# Antibody mutations against a FlgD Ig-like domain

The target is a FlgD Ig-like domain-containing protein from Candidatus Uhrbacteria bacterium.

Target sequence: MAQLNFFHICGDAFLTEGSRALNVIGIFDQVHAQKFPALIPSFATVAHVTAMEGVHKLKLIIKHEGNSVAEIASEFTGSNHQWISHYAGMSFPVAGEYLFEIRVDDELIGTKRLEIKQV

Starting Fv, with heavy chain (HC) and light chain (LC) each numbered sequentially: VH: EVQLVESGGGLVQPGGSLRLSCAASGFTFDDYEMHWVRQAPGKGLEWVASIDPEYGTTSYADSVKGRFTISADTSKNTAYLQMNSLRAEDTAVYYCARAGQYVRASGLGKFPTNLAYWGQGTLVTVSS VL: DIQMTQSPSSLSASVGDRVTITCRASQSIYSFLAWYQQKPGKAPKLLIYSATNLQSGVPSRFSGSRSGTDFTLTISSLQPEDFATYYCQQLYGLRATFGQGTKVEIK

Here is the predicted structure of the unmutated complex.
């Protein structure tokens, strides 16, 4: 019975030293590119997940036209997890919608769309 | 439970060879990068080599390139480090380590990684 | 290769102290950095990954931060079990390199 409290695609994310406050910088859901493959030099995803106490599988799957084009799988222990992931040199070969799925224990708990538009 | 057990360390003369093994259990071996990291007595950590067991892609530190070979046998869930032309400066505890995350995205870009699981280490001493 | 310059090389501190350890990368590595703790005779233990994420099972007194190519590990209130050597590692380049380590000793 996992829940996704928030999920963002953003330019950067980090915790403030000391206070551990989450910072999410430059949330976006579109990229405009003149040339393809479209290169995003760096970005991040941040997800806050709550679940029943235990060990949980955690996945992020990127889909394009229904096909998985990337997958990251990890684990967390407990009932609460802030998952900050960073990516670099990301090369998107075609324009269109890319769907970022978060799954906990194989159950889809949320999605975010990233639209890459040719201009 | 993820477990990594190194073996094959020992005393060897300069110019000699030694093969280290890292027996893995508790996970799907093909899914994760495997790394070797060494630590000379009283010194810091030095990354040595890595392998993606599914695709066989390898990387090496400059200090060992051409002398050491990392490999994996997925049927035995074991990673290996073949060490040839050993030198005194290769004396160290050798750890194997596994990446903390499974990633399948060859070619799309750079995804997060780390060394979340470590073995206990095996000592290699290169001395006359 | 990407060089990681870690400082200080050692420090002395008392239980309850706030401890700060820094690493500087020789080029941009974005957030591809991990922090490890190592006690004598033991394998390293992952503390922080992706510069700021706390590894599961690591006490919340540990935190990581990033400003450009400067990275900081902070222990907010040092405990007896925290006397150890700490390493940063960049995981951006093909050859993952470590900083030289910071030994945290009892005062």
């Amino acid at each position: 019975m996992a829940q996704l409290n928030f999920f963002h695609i953003c330019g950067d994310a980090f915790l403030t030293e000391g206070s551990r406050a989450l910072n999410v910088i430059g949330i976006f859901d579109q990229v405009h590119a003149q040339k393809f493959p479209a290169l995003i030099p760096s970005f991040a995803t941040v997800a806050h997940v709550t679940a029943m106490e235990g060990v949980h599988k955690l996945k992020l799957i990127i889909k394009h036209e229904g096909n998985s084009v990337a997958e990251i799988a990890s684990e967390f222990t407990g009932s609460n997890h802030q998952w900050i992931s960073h990516y670099a040199g990301m090369s998107f070969p075609v324009a269109g919608e890319y769907l970022f799925e978060i799954r906990v224990d194989d159950e889809l708990i949320g999605t975010k769309r990233l639209e890459i538009k040719q201009v | 439970e993820v477990q990594l057990v190194e073996s094959g360390g020992g005393l060897v003369q300069p110019g000699g060879s030694l093969r280290l093994s890292c027996a893995a259990s508790g996970f799907t071996f093909d899914d994760y990068e495997m790394h070797w990291v060494r630590q000379a007595p009283g010194k810091g950590l030095e990354w040595v080599a890595s392998i993606d067991p599914e695709y066989g892609t390898t990387s090496y530190a400059d200090s060992v390139k051409g002398r050491f070979t990392i490999s994996a046998d997925t049927s035995k869930n074991t990673a290996y480090l073949q060490m040839n032309s050993l030198r005194a400066e290769d004396t160290a505890v050798y750890y194997c380590a596994r990446a903390g995350q499974y990633v399948r995205a060859s070619g799309l870009g750079k995804f997060p990684t780390n060394l979340a699981y470590w073995g206990q280490g095996t000592l290699v001493t290169v001395s006359s | 290769d990407i060089q990681m310059t870690q400082s200080p090389s050692s420090l002395s501190a008392s239980v309850g102290d706030r401890v700060t350890i820094t690493c500087r990368a020789s080029q941009s590595i974005y957030s591809f950095l991990a922090w490890y703790q190592q006690k004598p005779g033991k394998a390293p233990k992952l503390l922080i990954y992706s510069a700021t994420n706390l590894q599961s099972g690591v006490p919340s007194r540990f935190s990581g931060s990033r400003s450009g190519t400067d990275f900081t590990l902070t222990i907010s209130s040092l405990q007896p079990e925290d006397f150890a050597t700490y390493y940063c590692q960049q995981l951006y380049g093909l050859r993952a390199t470590f900083g030289q380590g910071t030994k945290v000793e009892i005062k």

All structures and effects on binding described here are computed, not measured.

## CDR-H3 and its light-chain neighbours

What happens when HC Q101E, S106P and T113I are made together in CDR-H3?

Prediction: The modelled interaction gets much weaker than in the starting design, which remains the baseline. There, HC Q101 rests against target I72 and S74, while HC S106 and T113 have no consistent partner on the target. The variant adds a negative charge, restricts the backbone with proline and replaces a hydroxyl with hydrocarbon. It cannot be placed reliably on the target, and the effects of the three mutations cannot be separated.

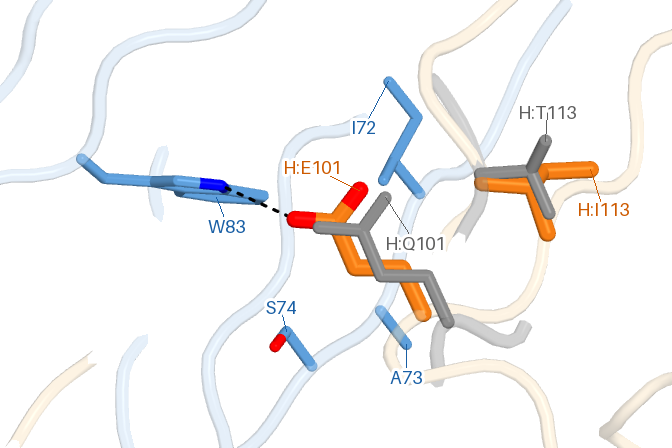
HC Q101E and T113I are shown with target I72, A73, S74 and W83, with old side chains in gray, new ones in orange and target residues in blue. Each close-up shows one of several predicted models, with close polar atoms joined by dashes; the text follows the consensus of the predictions, so the two can differ.

How does HC R104H, also in CDR-H3, fare on its own?

Prediction: It is expected to reduce affinity sharply and is not kept. HC R104 forms a backbone-to-backbone hydrogen bond with target E71, and with histidine no dependable binding arrangement emerges. Histidine has the same backbone groups, so that bond does not explain the result. One possibility is that arginine's long, positive side chain suits the acidic E71 better than a short, mostly neutral ring.

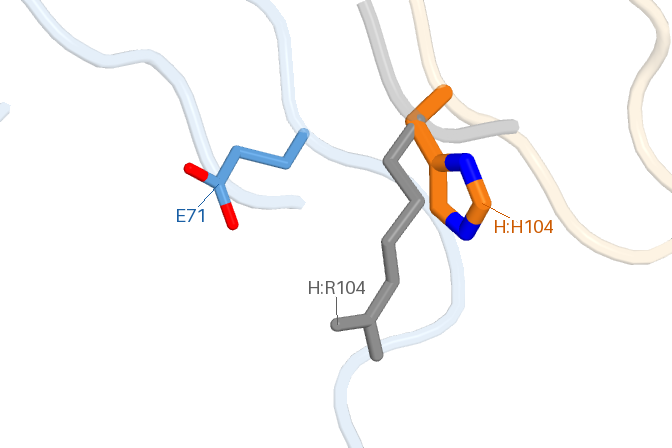
HC R104H is shown beside target E71.

What about HC Q101F and L108Y in CDR-H3, combined with LC T52S in CDR-L2?

Prediction: This variant comes out far behind in the prediction and is set aside. In the baseline, HC Q101 meets target I72 and S74, HC L108 leans on target M90 and pairs its backbone with target S91, and LC T52 grazes target L15 and I84. The variant's position on the target is uncertain. The new aromatic rings may be hard to accommodate, but no mutation is tested alone.

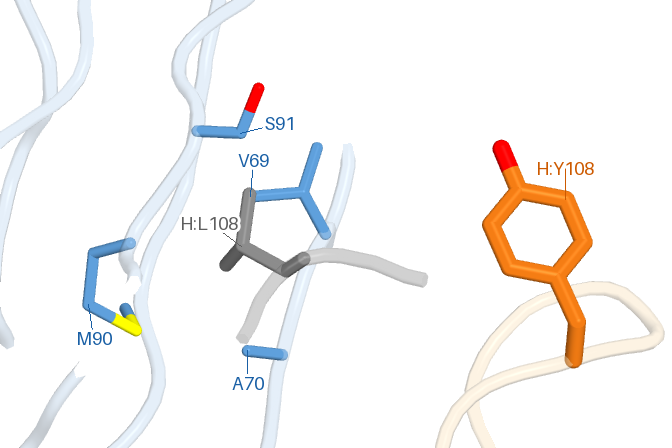
HC L108Y, laid onto the baseline pose, is shown with target V69, A70, M90 and S91.

What follows from HC Y102R in CDR-H3, LC Y30E in CDR-L1 and LC N53L in CDR-L2?

Prediction: A large loss of affinity is expected, so the baseline stands. HC Y102 lies against target E71 and A73 and hydrogen-bonds to A73 through the backbone. LC Y30 covers target S42 and A88, and LC N53 hydrogen-bonds to the backbone of target I84. The mutations trade aromatic rings for charges and an amide for hydrocarbon. No trustworthy complex results, so the new contacts are unknown.

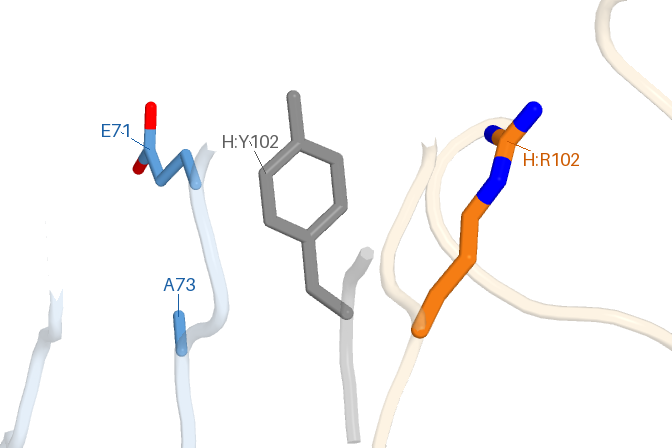
HC Y102R is overlaid on the baseline pose near target E71 and A73.

## CDR-L1 and CDR-L2

What does LC Y30N do by itself?

Prediction: The modelled interaction gets much weaker, and tyrosine stays. Asparagine still touches target A88 and replaces the packing against target S42 with a hydrogen bond. Elsewhere, HC S106 gains a backbone hydrogen bond with target V69, while LC R66 loses its salt bridge to target D12. New hydrogen bonds do not guarantee a gain: the small amide probably cannot replace the broad surface of the ring.

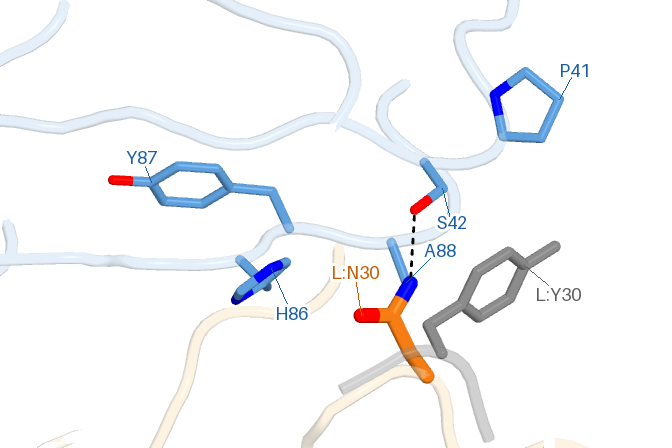
LC Y30N is shown among target P41, S42, H86, Y87 and A88.

And LC Y30E, with no other mutation?

Prediction: It comes out behind the baseline and is dropped, though the loss is smaller than with asparagine. Glutamate only brushes target P41, S42 and A88, and HC Y117 picks up a hydrogen bond to target E75. Both substitutions suggest that this patch of small, uncharged residues prefers a flat ring to a smaller polar side chain.

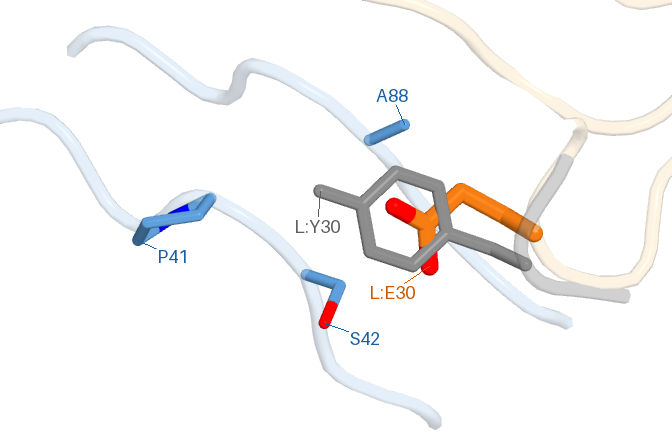
LC Y30E is shown with target P41, S42 and A88.

How does LC N53L fare alone?

Prediction: The mutation is expected to reduce affinity and is not carried forward. Leucine nestles against target L15 and I84, a reasonable hydrophobic match, but its side chain cannot hydrogen-bond to the I84 backbone. HC S106 gains a backbone bond with target V69, yet HC K110 and LC Y30 lose their packing against target A88, as does HC P112 against target I72. The compact amide may help seat the Fv as a whole.

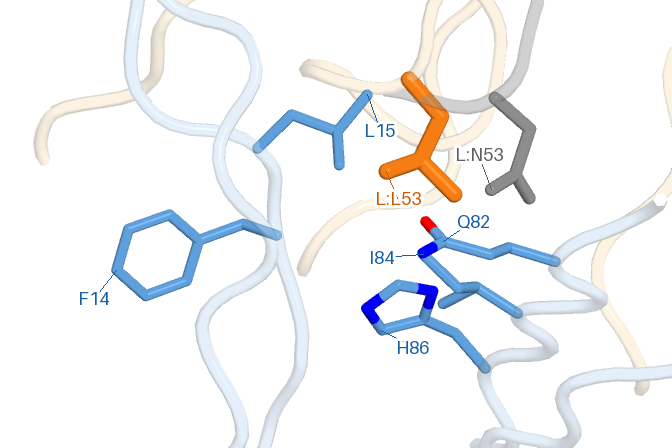
LC N53L is shown with target F14, L15, Q82, I84 and H86.

## Around target A88 and the S68–E75 strand

What is the effect of HC R104M and F111W in CDR-H3 with LC Y92M in CDR-L3?

Prediction: The variant falls far behind in the prediction and is discarded. In the baseline, HC R104 pairs with the backbone of target E71, HC F111 sits among target A70, I72, Y87 and M90, and LC Y92 contacts target A88. The variant has no reliable placement. Tryptophan could crowd that hydrophobic patch, and the methionines remove a charge and a ring, but the cause remains open.

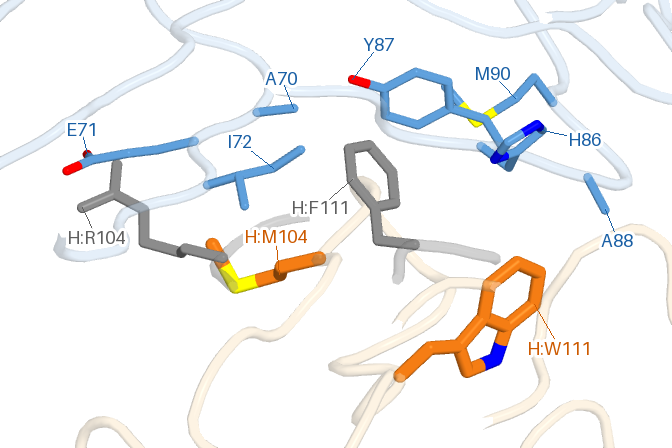
HC F111W and R104M, laid onto the baseline pose, are shown with target A70, E71, I72, Y87, A88 and M90.

What if HC Q101F and K110S in CDR-H3 are joined by LC N53S?

Prediction: Affinity is expected to drop steeply, and none of the three is kept. HC K110 lies against target A88 and hydrogen-bonds to it through the backbone, LC N53 reaches the backbone of target I84, and HC Q101 meets target I72 and S74. The short serines may fall short of their partners, but the modelled complex is too uncertain to tell. Both variants containing HC Q101F fare poorly, which casts suspicion on it without isolating it.

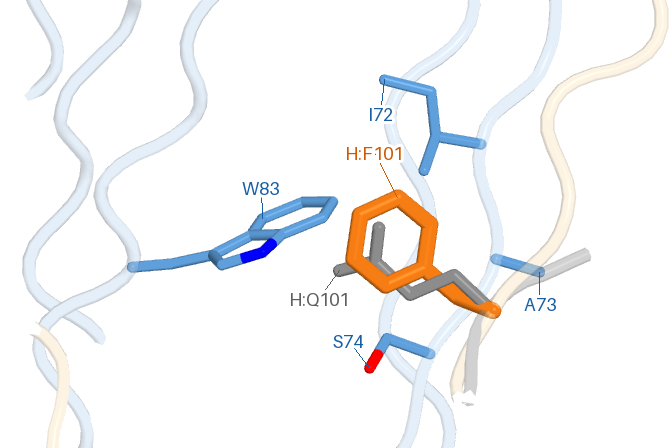
HC Q101F is overlaid on the baseline pose beside target I72, A73, S74 and W83.

What does the conservative mutation LC Y92F do in CDR-L3?

Prediction: The modelled interaction becomes much weaker, so the baseline is unchanged. Tyrosine sits firmly against target A88, whereas phenylalanine only skims it. The sole chemical difference is a hydroxyl, which may help position the ring or its loop. The contacts do not account for so large a loss.

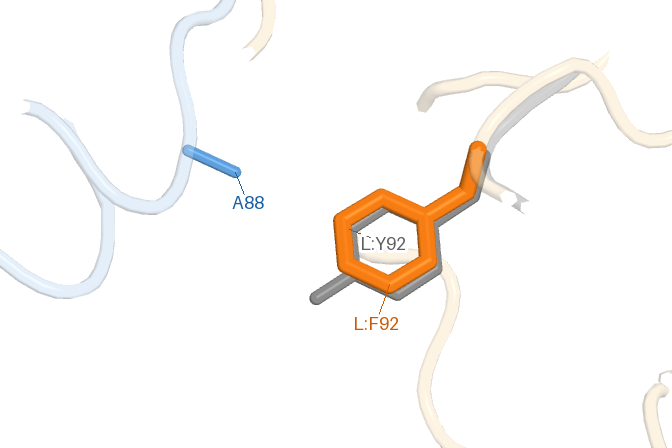
LC Y92F is shown next to target A88.

How do HC A105Y, S106P and P112S fare together in CDR-H3?

Prediction: This variant comes out ahead in the prediction and becomes the baseline, with all three mutations carried forward. HC A105 only grazed target V69 and A70, but tyrosine now lies against A70. Proline at HC 106 meets target S68, where serine had no lasting contact. Serine at HC 112 gives up proline's contacts with target I72 and Y87.

The Fv also settles differently on the target. HC R98 gains a salt bridge to target E75, and HC Q101 gains hydrogen bonds to target S74 and W83. HC Y102 loses its packing against target E71, and HC L108 lets go of target M90 and S91. Adding a ring and relocating a proline plausibly reshapes the loop to follow the target strand, but the credit belongs to the set. HC S106P also appeared in the very first variant, with different companions and the opposite outcome.

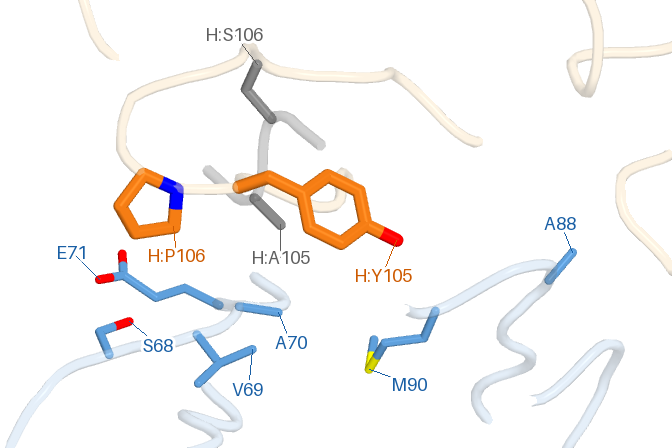
HC A105Y and S106P are shown with target S68, V69, A70, E71, A88 and M90.

What happens with HC R98H, at the base of CDR-H3?

Prediction: It is expected to reduce affinity greatly relative to the new baseline, so arginine is retained. HC R98 forms the salt bridge with target E75, and the histidine variant yields no convincing complex. Histidine is shorter and largely uncharged at neutral pH, so it probably cannot sustain that pairing.

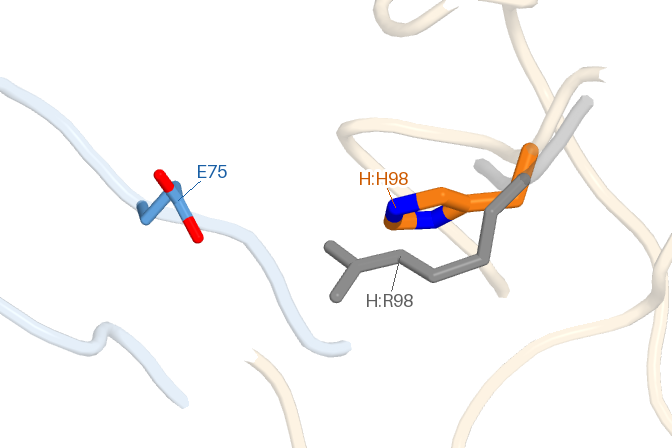
HC R98H is shown with target E75.

## CDR-L2 and HC position 101

What does LC L54F do in CDR-L2?

Prediction: The modelled interaction gets stronger, and the mutation joins the baseline. Leucine contacts target R20, while phenylalanine spans both R20 and L15. Nearby, LC T52 now presses against target L15 and hydrogen-bonds to its backbone, and farther away HC R104 settles against target E71. The larger, flat ring seems well suited to a surface formed by a leucine and the long side chain of an arginine.

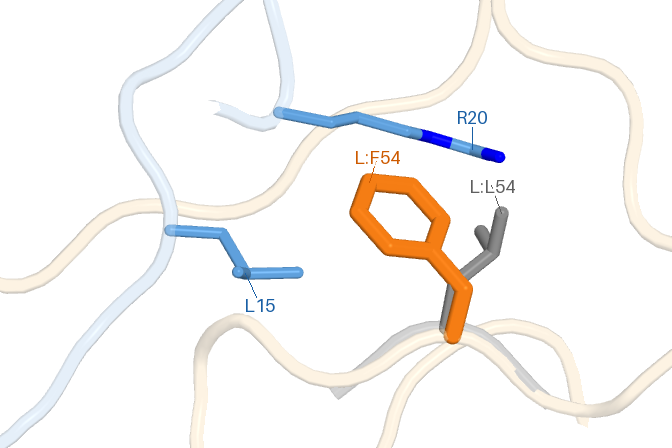
LC L54F is shown with target L15 and R20.

How does HC Q101E fare as a single mutation on this baseline?

Prediction: It is expected to enhance affinity and is carried forward. Like glutamine, glutamate rests against target I72 and S74 and hydrogen-bonds to target S74 and W83, so the contacts alone do not explain the gain. A carboxylate may accept hydrogen bonds more strongly from the serine hydroxyl and tryptophan NH. The very first variant also contained this mutation, but with other mutations and before these bonds appeared. A poor result for a combination need not apply to each member.

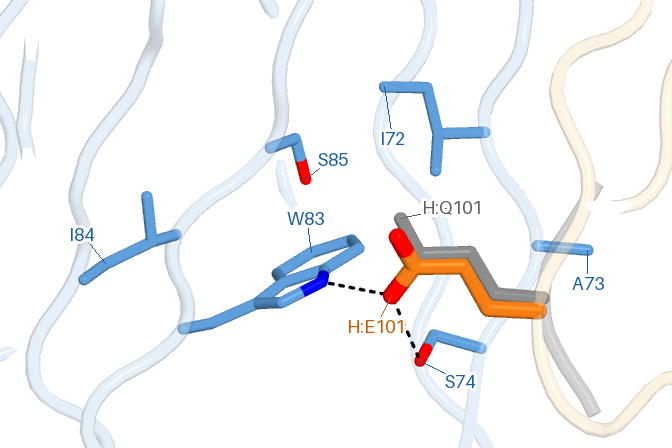
HC Q101E is shown with target I72, A73, S74, W83, I84 and S85.

What about LC N53R in CDR-L2?

Prediction: The variant comes out behind in the prediction, and asparagine stays. Arginine preserves the hydrogen bond to the backbone of target I84 and adds packing against that residue, but LC T52 loses its packing against target L15. Keeping the hydrogen bond is therefore not enough. Taken with the leucine result, this suggests that the site prefers a side chain that is both compact and polar.

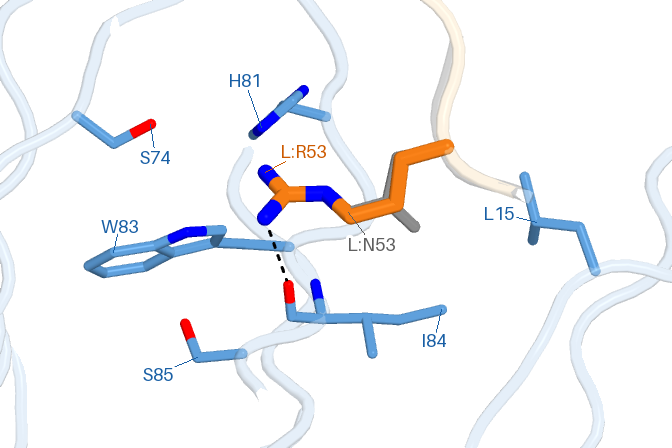
LC N53R is shown with target L15, S74, H81, W83, I84 and S85.

## The whole interface

The best design carries HC Q101E, A105Y, S106P and P112S together with LC L54F. It comes out far ahead of the starting design in the prediction, and its interface is modelled with confidence.

Final sequence: VH: EVQLVESGGGLVQPGGSLRLSCAASGFTFDDYEMHWVRQAPGKGLEWVASIDPEYGTTSYADSVKGRFTISADTSKNTAYLQMNSLRAEDTAVYYCARAGEYVRYPGLGKFSTNLAYWGQGTLVTVSS VL: DIQMTQSPSSLSASVGDRVTITCRASQSIYSFLAWYQQKPGKAPKLLIYSATNFQSGVPSRFSGSRSGTDFTLTISSLQPEDFATYYCQQLYGLRATFGQGTKVEIK

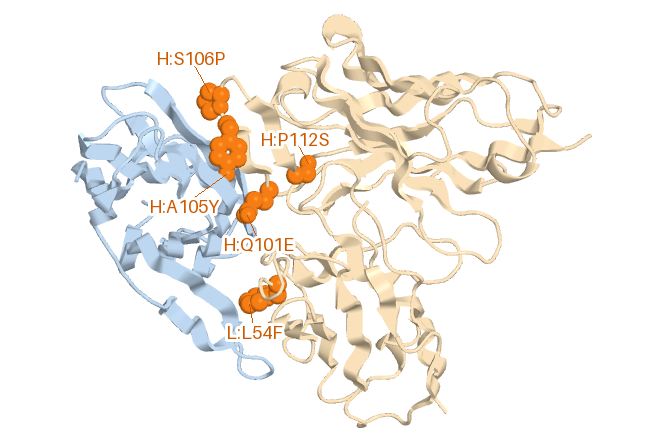
The final complex is shown with the target in pale blue, the binder in pale orange and side chains that differ from the start as orange spheres.

Along the target's S68–E75 strand, the predictions favor a CDR-H3 that combines backbone pairing with matched side chains. HC Y102 and R104 hydrogen-bond to the backbone of target A73 and E71, and HC V103 covers target I72. Arginines at HC 98 and 104 form salt bridges with target E75 and E71, while HC Y117 also hydrogen-bonds to E75. In this arrangement, glutamate is preferred at HC 101, facing target S74 and W83. HC Y105 lies against target A70 and M90, and HC P106 against target S68 and V69, though both are supported only as a set with HC S112.

On the light chain, the predictions favor aromatic rings at LC 30, over target S42 and A88, and at LC 54, over target L15 and R20. LC F32 adds contact with target H86 and A88. A compact amide suits LC 53, beside the backbone of target I84. LC T52 and the framework contacts with target E17 and R20, including the salt bridge from LC R18 to E17, extend the interface.

The predictions argue against histidine at HC 98 or 104, asparagine or glutamate at LC 30, and leucine or arginine at LC 53. They also disfavor removing the hydroxyl of LC Y92, at least in the starting pose. Overall, they favor mutations that add a fit while preserving the contacts around them, since an extra local contact can come with losses elsewhere.